# Designing a minibinder against TRAP

The target is the signal transduction protein TRAP from Bacillales. Its binding site spans a helical region, the loop that follows it and a neighbouring patch of β-strands. The binder is a helical miniprotein of 90 residues.

Target sequence: MFIMHRKMTVKEGFADQMVEQFNKPGIIEEQEGFIDIIAMTSKPRKGEETVIALVRWESEEKWKQWEKSDAHIAGHKAKRGQAKPDHIIDQKVTFYTVQAVKEARN

Starting design: GLREIRSEVLELIREYRRLARRASPELRPKILDNLQFARGILLDVEYDIRKVAAAGSAGEESSEYYKFIKREFRFDITYLRRSLARLRAQ

In silico complex, binder last:
Amino acid sequence: MFIMHRKMTVKEGFADQMVEQFNKPGIIEEQEGFIDIIAMTSKPRKGEETVIALVRWESEEKWKQWEKSDAHIAGHKAKRGQAKPDHIIDQKVTFYTVQAVKEARN
Amino acid sequence: GLREIRSEVLELIREYRRLARRASPELRPKILDNLQFARGILLDVEYDIRKVAAAGSAGEESSEYYKFIKREFRFDITYLRRSLARLRAQ
């Protein structure tokens, strides 16, 4: 399992809006090897909020296939040149390979 | 870097504009769509150049985030170059 970890620092009051953008139906959900998106928030600190999105893929190869796909490029064509939101202060992107998952017992 | 990407996008804009002037009515809509895409990329690259400059920290453009952003621009440029070659062959 392969995870894209996206951390966004936003102005206080904008975290719910960012989470809602991840909740919108999209073509990424139809891609082979897409598992889900987990969006998380933290309590505000110093006038800022943190939003983390974990985009989960079956493998790195499935994520690479998505990234270079016509569907992904079509999404870029729809968004390129749009005004950038002022409420996004910082973004970080990191990648992880899942080594273990500890399941709940029944 | 970002300035090199900007230069490549400017060249693509010039090439697509040149092609649009001589294109058949059947091909012109696709050429103009790709030209609009290239112009949008230029706006985004210029925004990111300004954001990196405003950050004021050495190596900001080499951060993991901007390595990802530059990769995204490179996919867009690759698409536009492949499409340009196909359109010129028609």
């Amino acid at each position: 399992m392969f995870i894209m970890h996206r951390k966004m620092t936003v102005k206080e009051g904008f975290a719910d809006q960012m989470v809602e953008q991840f909740n919108k139906p999209g073509i990424i959900e139809e891609q082979e090897g897409f598992i889900d998106i987990i969006a998380m928030t933290s309590k505000p600190r110093k006038g800022e909020e943190t939003v983390i999105a974990l985009v989960r893929w079956e493998s790195e190869e499935k994520w690479k296939q998505w990234e270079k796909s016509d569907a992904h490029i079509a999404g870029h064509k729809a968004k390129r040149g749009q005004a950038k939101p002022d409420h996004i202060i910082d973004q970080k992107v990191t990648f992880y390979t899942v080594q273990a998952v500890k399941e709940a017992r029944n | 870097g970002l300035r090199e990407i900007r230069s490549e996008v400017l060249e693509l804009i010039r090439e697509y504009r040149r092609l649009a002037r001589r294109a058949s009515p059947e091909l012109r809509p696709k050429i103009l769509d790709n030209l609009q895409f290239a112009r949008g990329i230029l706006l985004d690259v210029e925004y990111d150049i300004r954001k990196v400059a405003a950050a004021g920290s050495a190596g900001e453009e080499s951060s993991e985030y901007y390595k990802f952003i530059k990769r995204e621009f490179r996919f867009d440029i690759t698409y536009l170059r492949r499409s340009l070659a196909r359109l010129r062959a028609q």

The target's helical region presents W63, E67, H72, I73, H76 and K77, its loop R80, G81 and K84, and its strands M4, Q91, K92, V93 and F95. Binder helix 2 runs along the end of the helical region and the loop, while helix 3 reaches across to the strands.

All structures and effects on binding described here are computed, not measured. Each change is made to the binder and judged against the working design, meaning the best so far, initially the starting design.

## Design 1: F68V

Predicted binding after F68V is on par with that of the working design. Binder F68 lies against target M4, V93 and F95, whereas the smaller valine meets Q91, K92 and V93. Binder D44, E64 and Y65 gain packing against target K84, K92 and D90 respectively, which may make up for the missing ring. F68 stays.

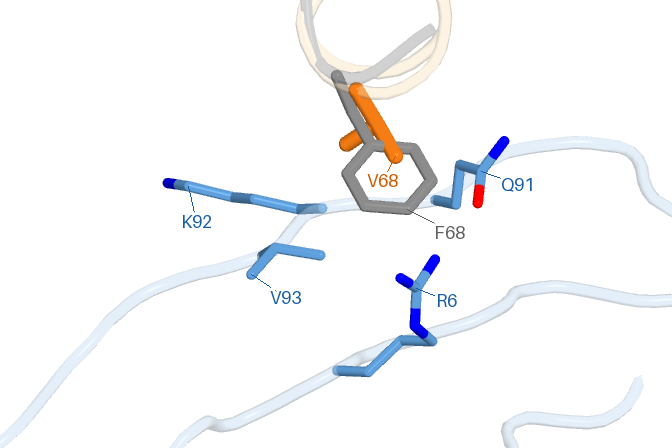
F68V near target R6, Q91, K92 and V93, with the old binder overlaid on the new pose, the old side chain gray, the new one orange and target residues blue. In every panel, a dashed line is a polar contact in that particular model; the text follows the consensus of the predictions, so the two can differ.

## Design 2: N34W/F37Q

Modelled binding deteriorates sharply after N34W/F37Q. In helix 2, F37 nestles among target I73, H76, K77 and R80. Glutamine reaches only K77, hydrogen bonding to its backbone. The tryptophan also leans on that lysine, which loses its salt bridge to binder D33. Losing the aromatic packing is a plausible cause, but the changes are not separated, and neither is kept.

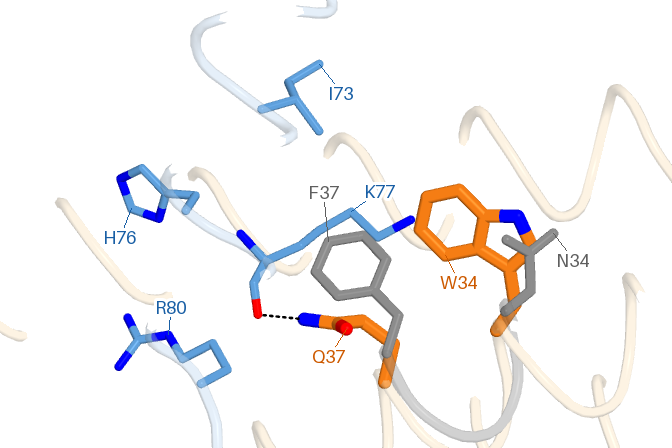
N34W/F37Q with target I73, H76, K77 and R80.

## Design 3: E64M

E64M is predicted to preserve affinity for the target. The helix 3 glutamate only grazes target V93, while methionine rests on K92. Small gains elsewhere come with the loss of binder F37's contact with target I73 and of the backbone hydrogen bond between binder G40 and target G81. These seem to cancel, and E64 stays.

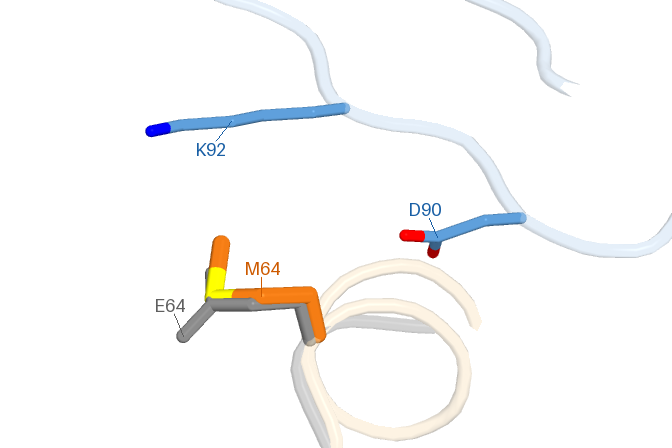
E64M near target D90 and K92, with the old binder overlaid on the new pose.

## Design 4: E64D/D76S

Computed binding after E64D/D76S is worse than that of the working design. Binder position 64 remains marginal to the interface. D76 in helix 3, however, hydrogen bonds to target H76 and pairs with R80, and the short, neutral serine does neither. That is the likelier source of the loss, though the pair cannot prove it. Both changes are dropped.

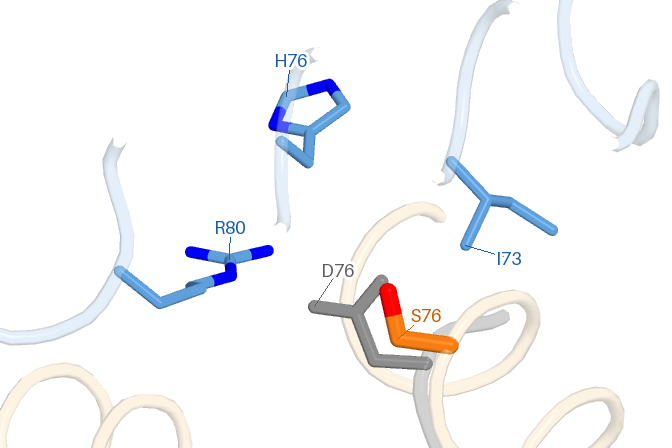
D76S with target I73, H76 and R80.

## Design 5: F37Q/D76Q

Predicted binding deteriorates greatly after F37Q/D76Q. The changes remove a ring and a negative charge that both engage target H76 and R80. This binder cannot be placed reliably on the target, so there are no new contacts to interpret. The working design stands.

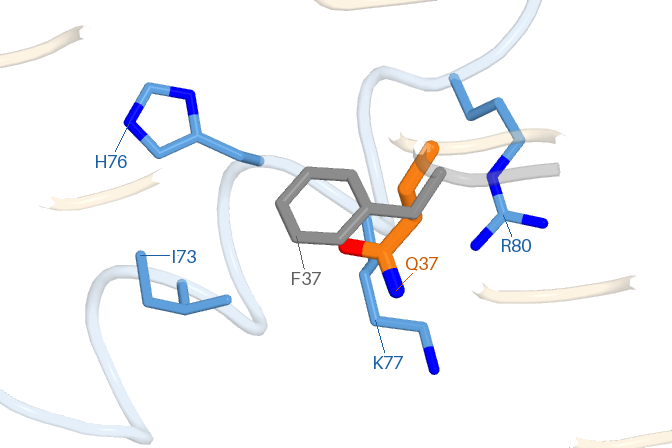
F37Q with target I73, H76, K77 and R80.

## Design 6: S62H/F75I

S62H/F75I is predicted to enhance affinity for the target. Binder position 62 sits in a loop and makes no lasting contact as either residue. In helix 3, F75 touches target E67 and K68, while isoleucine keeps only E67. A compact side chain may fit better beside these charged residues, but the contacts do not explain the gain. Both changes enter the working design.

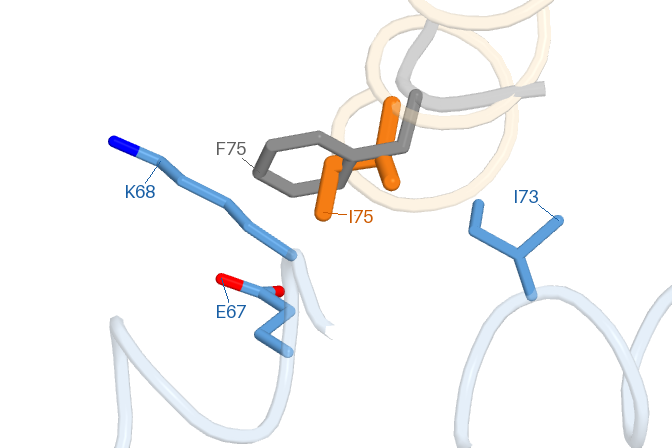
F75I with target E67, K68 and I73.

## Design 7: N34E/F37E

Expected binding after N34E/F37E is far worse than that of the working design. The glutamates form salt bridges, E34 with target K77 and E37 with target R80. Yet position 37 gives up target I73 and H76, binder D33 loses its salt bridge, and binder G40 and L43 release target G81. Matching charges apparently cannot replace the original close fit. Neither change is kept.

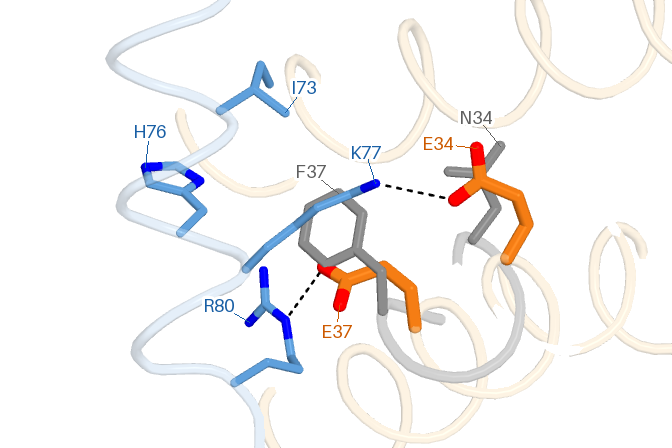
N34E/F37E with target I73, H76, K77 and R80.

## Design 8: D76W

Computed binding deteriorates steeply after D76W. Tryptophan lies against target H76 and R80 but lacks the aspartate's hydrogen bond and salt bridge. Binder F37 and E72 also lose their hold on target H76, suggesting that the bulky ring disturbs its neighbours as well. D76 stays.

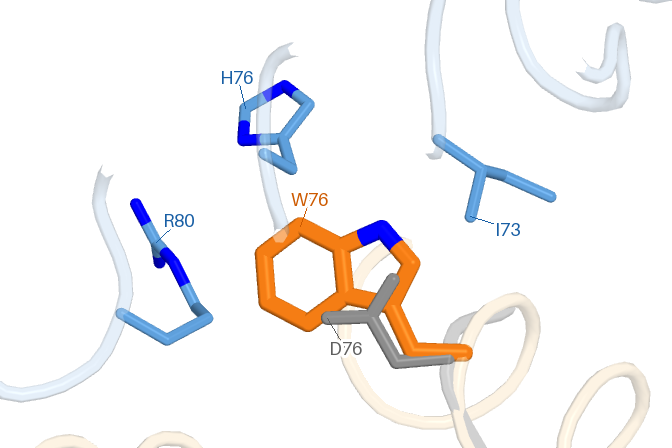
D76W with target I73, H76 and R80.

## Design 9: D33E/Y47H

D33E/Y47H is predicted to leave affinity about the same. Both helix 2 replacements keep the existing interactions: glutamate still pairs with target K77, and the histidine ring rests on target K84 as the tyrosine does. The working design is unchanged.

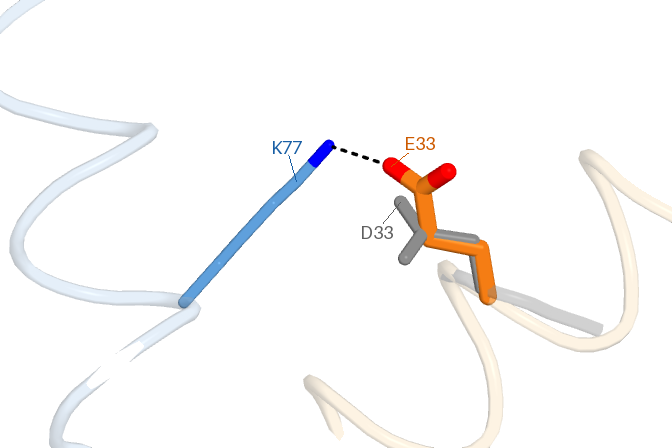
D33E with target K77.

## Design 10: F68M

Modelled binding after F68M is much worse than that of the working design. Methionine retains target V93 and F95 but loses M4. It also brings none of the extra contacts seen with valine, which may be why losing the ring costs more here. F68 stays.

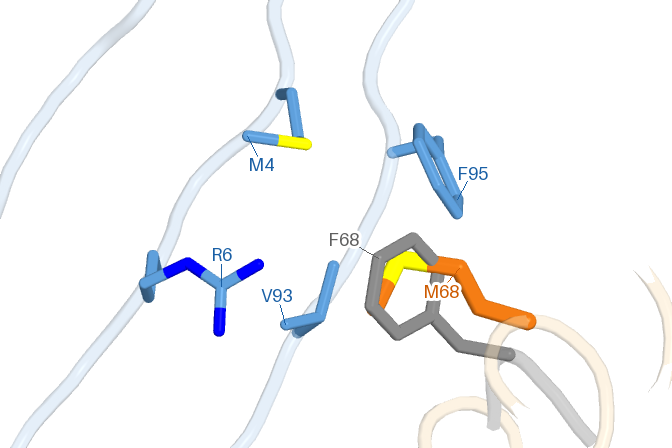
F68M with target M4, R6, V93 and F95.

## Design 11: D33E

Predicted binding remains comparable after D33E alone. The salt bridge to target K77 survives the extra methylene group, presumably because a flexible lysine can meet an acid of either length. D33 is retained.

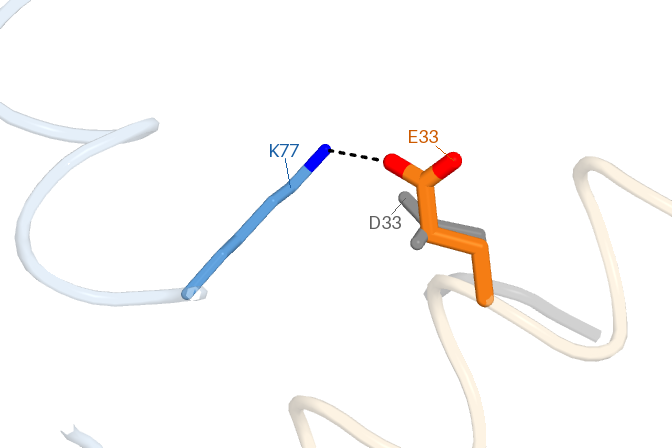
D33E beside target K77.

## Design 12: I75F

I75F is predicted to reduce affinity for the target. The restored phenylalanine regains target K68, but in this comparison binder Y79 loses its hydrogen bond and packing with target K77. Because binder H62 is still present, the reversal isolates position 75 and points to isoleucine as a source of the gain in design 6. I75 stays.

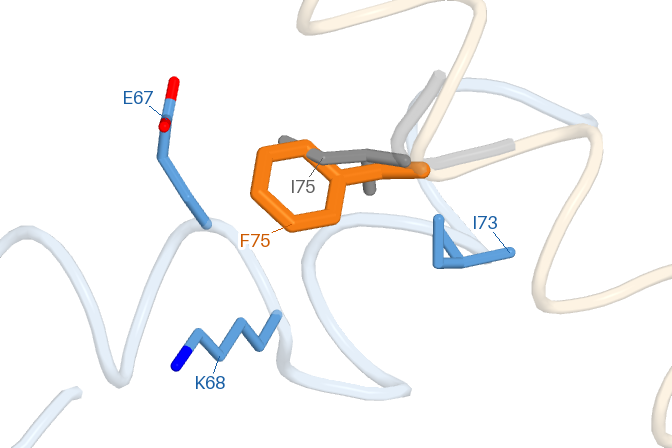
I75F with target E67, K68 and I73.

## Design 13: D33E/F68I

Computed binding after D33E/F68I is far worse than that of the working design. D33E keeps its salt bridge and is neutral alone, which implicates F68I. Like valine, isoleucine leaves target M4 and F95 for Q91 and K92 while keeping V93, but it lacks valine's possibly compensating contacts elsewhere. Both changes are dropped.

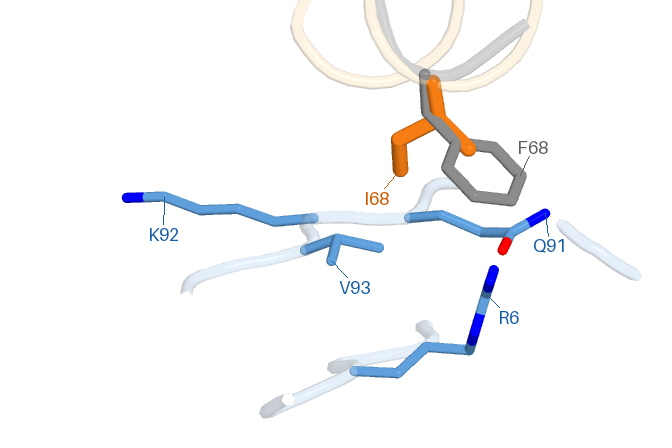
F68I near target R6, Q91, K92 and V93, with the old binder overlaid on the new pose.

## Design 14: E72F

Modelled binding deteriorates after E72F. Binder E72, in helix 3, hydrogen bonds to target H76 but sits near the like charge of target E67. Phenylalanine removes that charge and touches target E67, H72 and H76, yet cannot make the hydrogen bond. Binder F37 also parts from target H76, and binder Y79 from target K77. These losses appear to outweigh any relief, so the change is dropped.

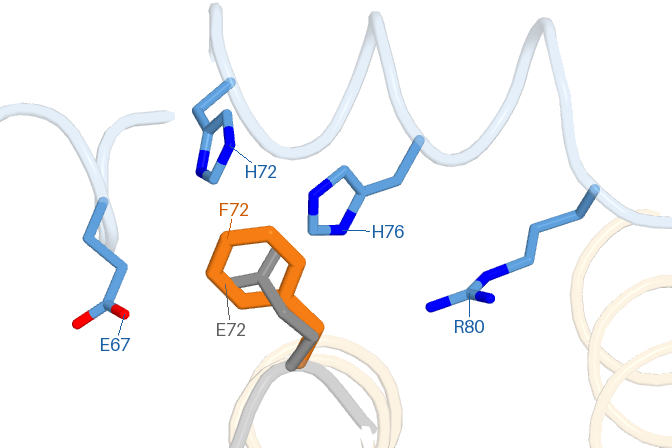
E72F with target E67, H72, H76 and R80.

## Design 15: Y65F/F73W

Y65F/F73W is predicted to lower affinity for the target. In helix 3, position 65 keeps target Q91 but loses V93 once its hydroxyl is gone. Binder F73 rests on target R80, which the larger tryptophan only brushes. Either loss of packing could be responsible, and neither change is kept.

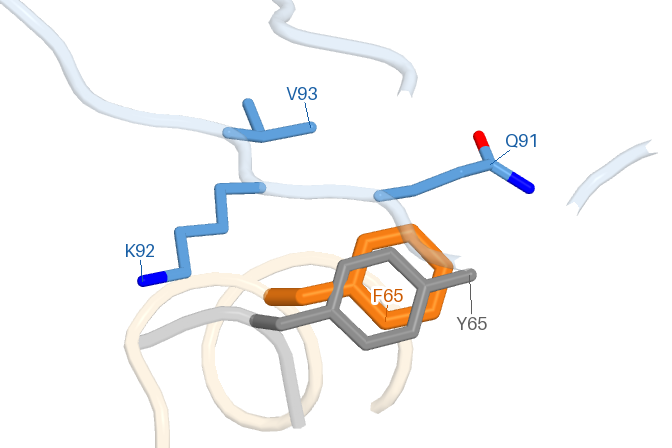
Y65F with target Q91, K92 and V93.

## Design 16: L43F

Expected binding after L43F matches that of the working design. From helix 2, both leucine and phenylalanine lie against G81 in the target's loop. The larger ring finds no further partner, and L43 stays.

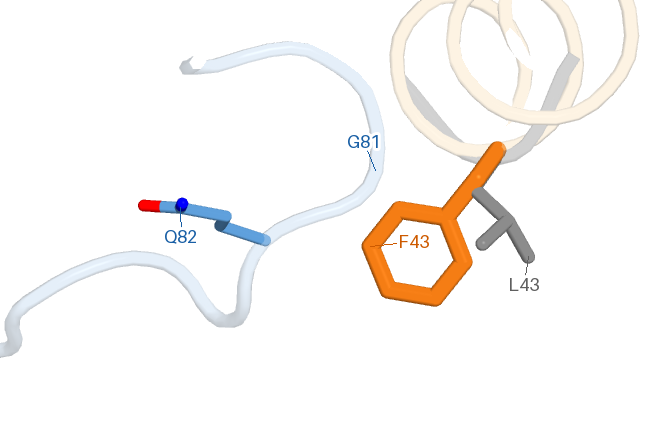
L43F with target G81 and Q82.

## Design 17: F68D

Predicted binding remains comparable after F68D. Aspartate gives up target M4 and F95, keeps V93 and forms a salt bridge with target R6. Binder D44, E64 and Y65 gain the same contacts as with valine, while others go, including that of binder R71 with target W63. This rearrangement seems to offset the lost ring without surpassing it. F68 stays.

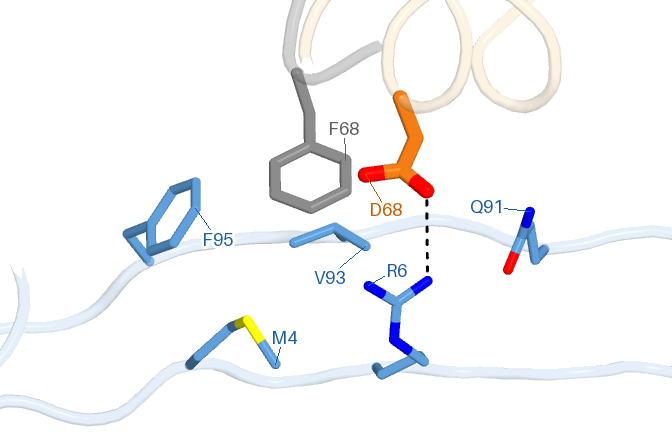
F68D with target M4, R6, Q91, V93 and F95.

## Design 18: E72Q

E72Q is predicted to enhance affinity for the target. Glutamine has nearly the shape of glutamate but no charge. It still lies against target H76, though without the hydrogen bond, and now hydrogen bonds to target E67. Binder I75 also gains contact with target I73. Turning a repulsion into a polar interaction probably explains the gain, and E72Q joins the working design.

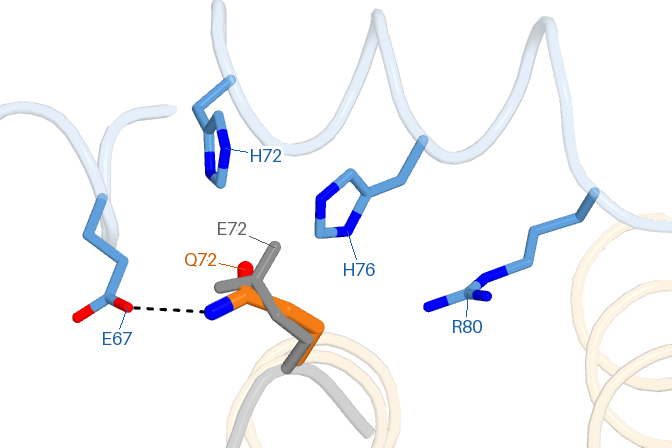
E72Q with target E67, H72, H76 and R80.

## The final design

The best design overall carries S62H/E72Q/F75I and is predicted to bind far better than the starting design, with a confidently modelled interface.

Final sequence: GLREIRSEVLELIREYRRLARRASPELRPKILDNLQFARGILLDVEYDIRKVAAAGSAGEEHSEYYKFIKRQFRIDITYLRRSLARLRAQ

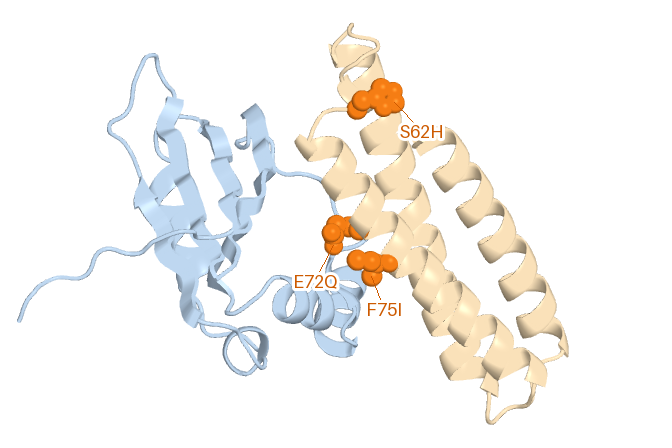
The whole final complex, with the target pale blue, the binder pale orange and side chains that differ from the start as orange spheres.

## What TRAP wants from a binder

The predictions favor an interface centred on target H76, K77 and R80, with phenylalanine at binder position 37 for broad packing and aspartate at 76 for a hydrogen bond and salt bridge. Every design replacing either fares worse, although F37 is only ever changed alongside another residue. Near target E67, they favor a neutral hydrogen bond donor at binder position 72, and isoleucine over phenylalanine at 75.

Against the target's strands, binder F68 remains a sound choice. Valine and aspartate match it in predicted binding, apparently helped by contacts gained elsewhere. Along helix 2 there is more latitude: the models accept either acid at 33, leucine or phenylalanine at 43, and tyrosine or histidine at 47.

On the binder, the predictions argue against polar replacements at 37, an uncharged or bulky residue at 76, methionine or isoleucine at 68, and the Y65F/F73W pair. At 72, they rank both an acid and an aromatic ring below glutamine.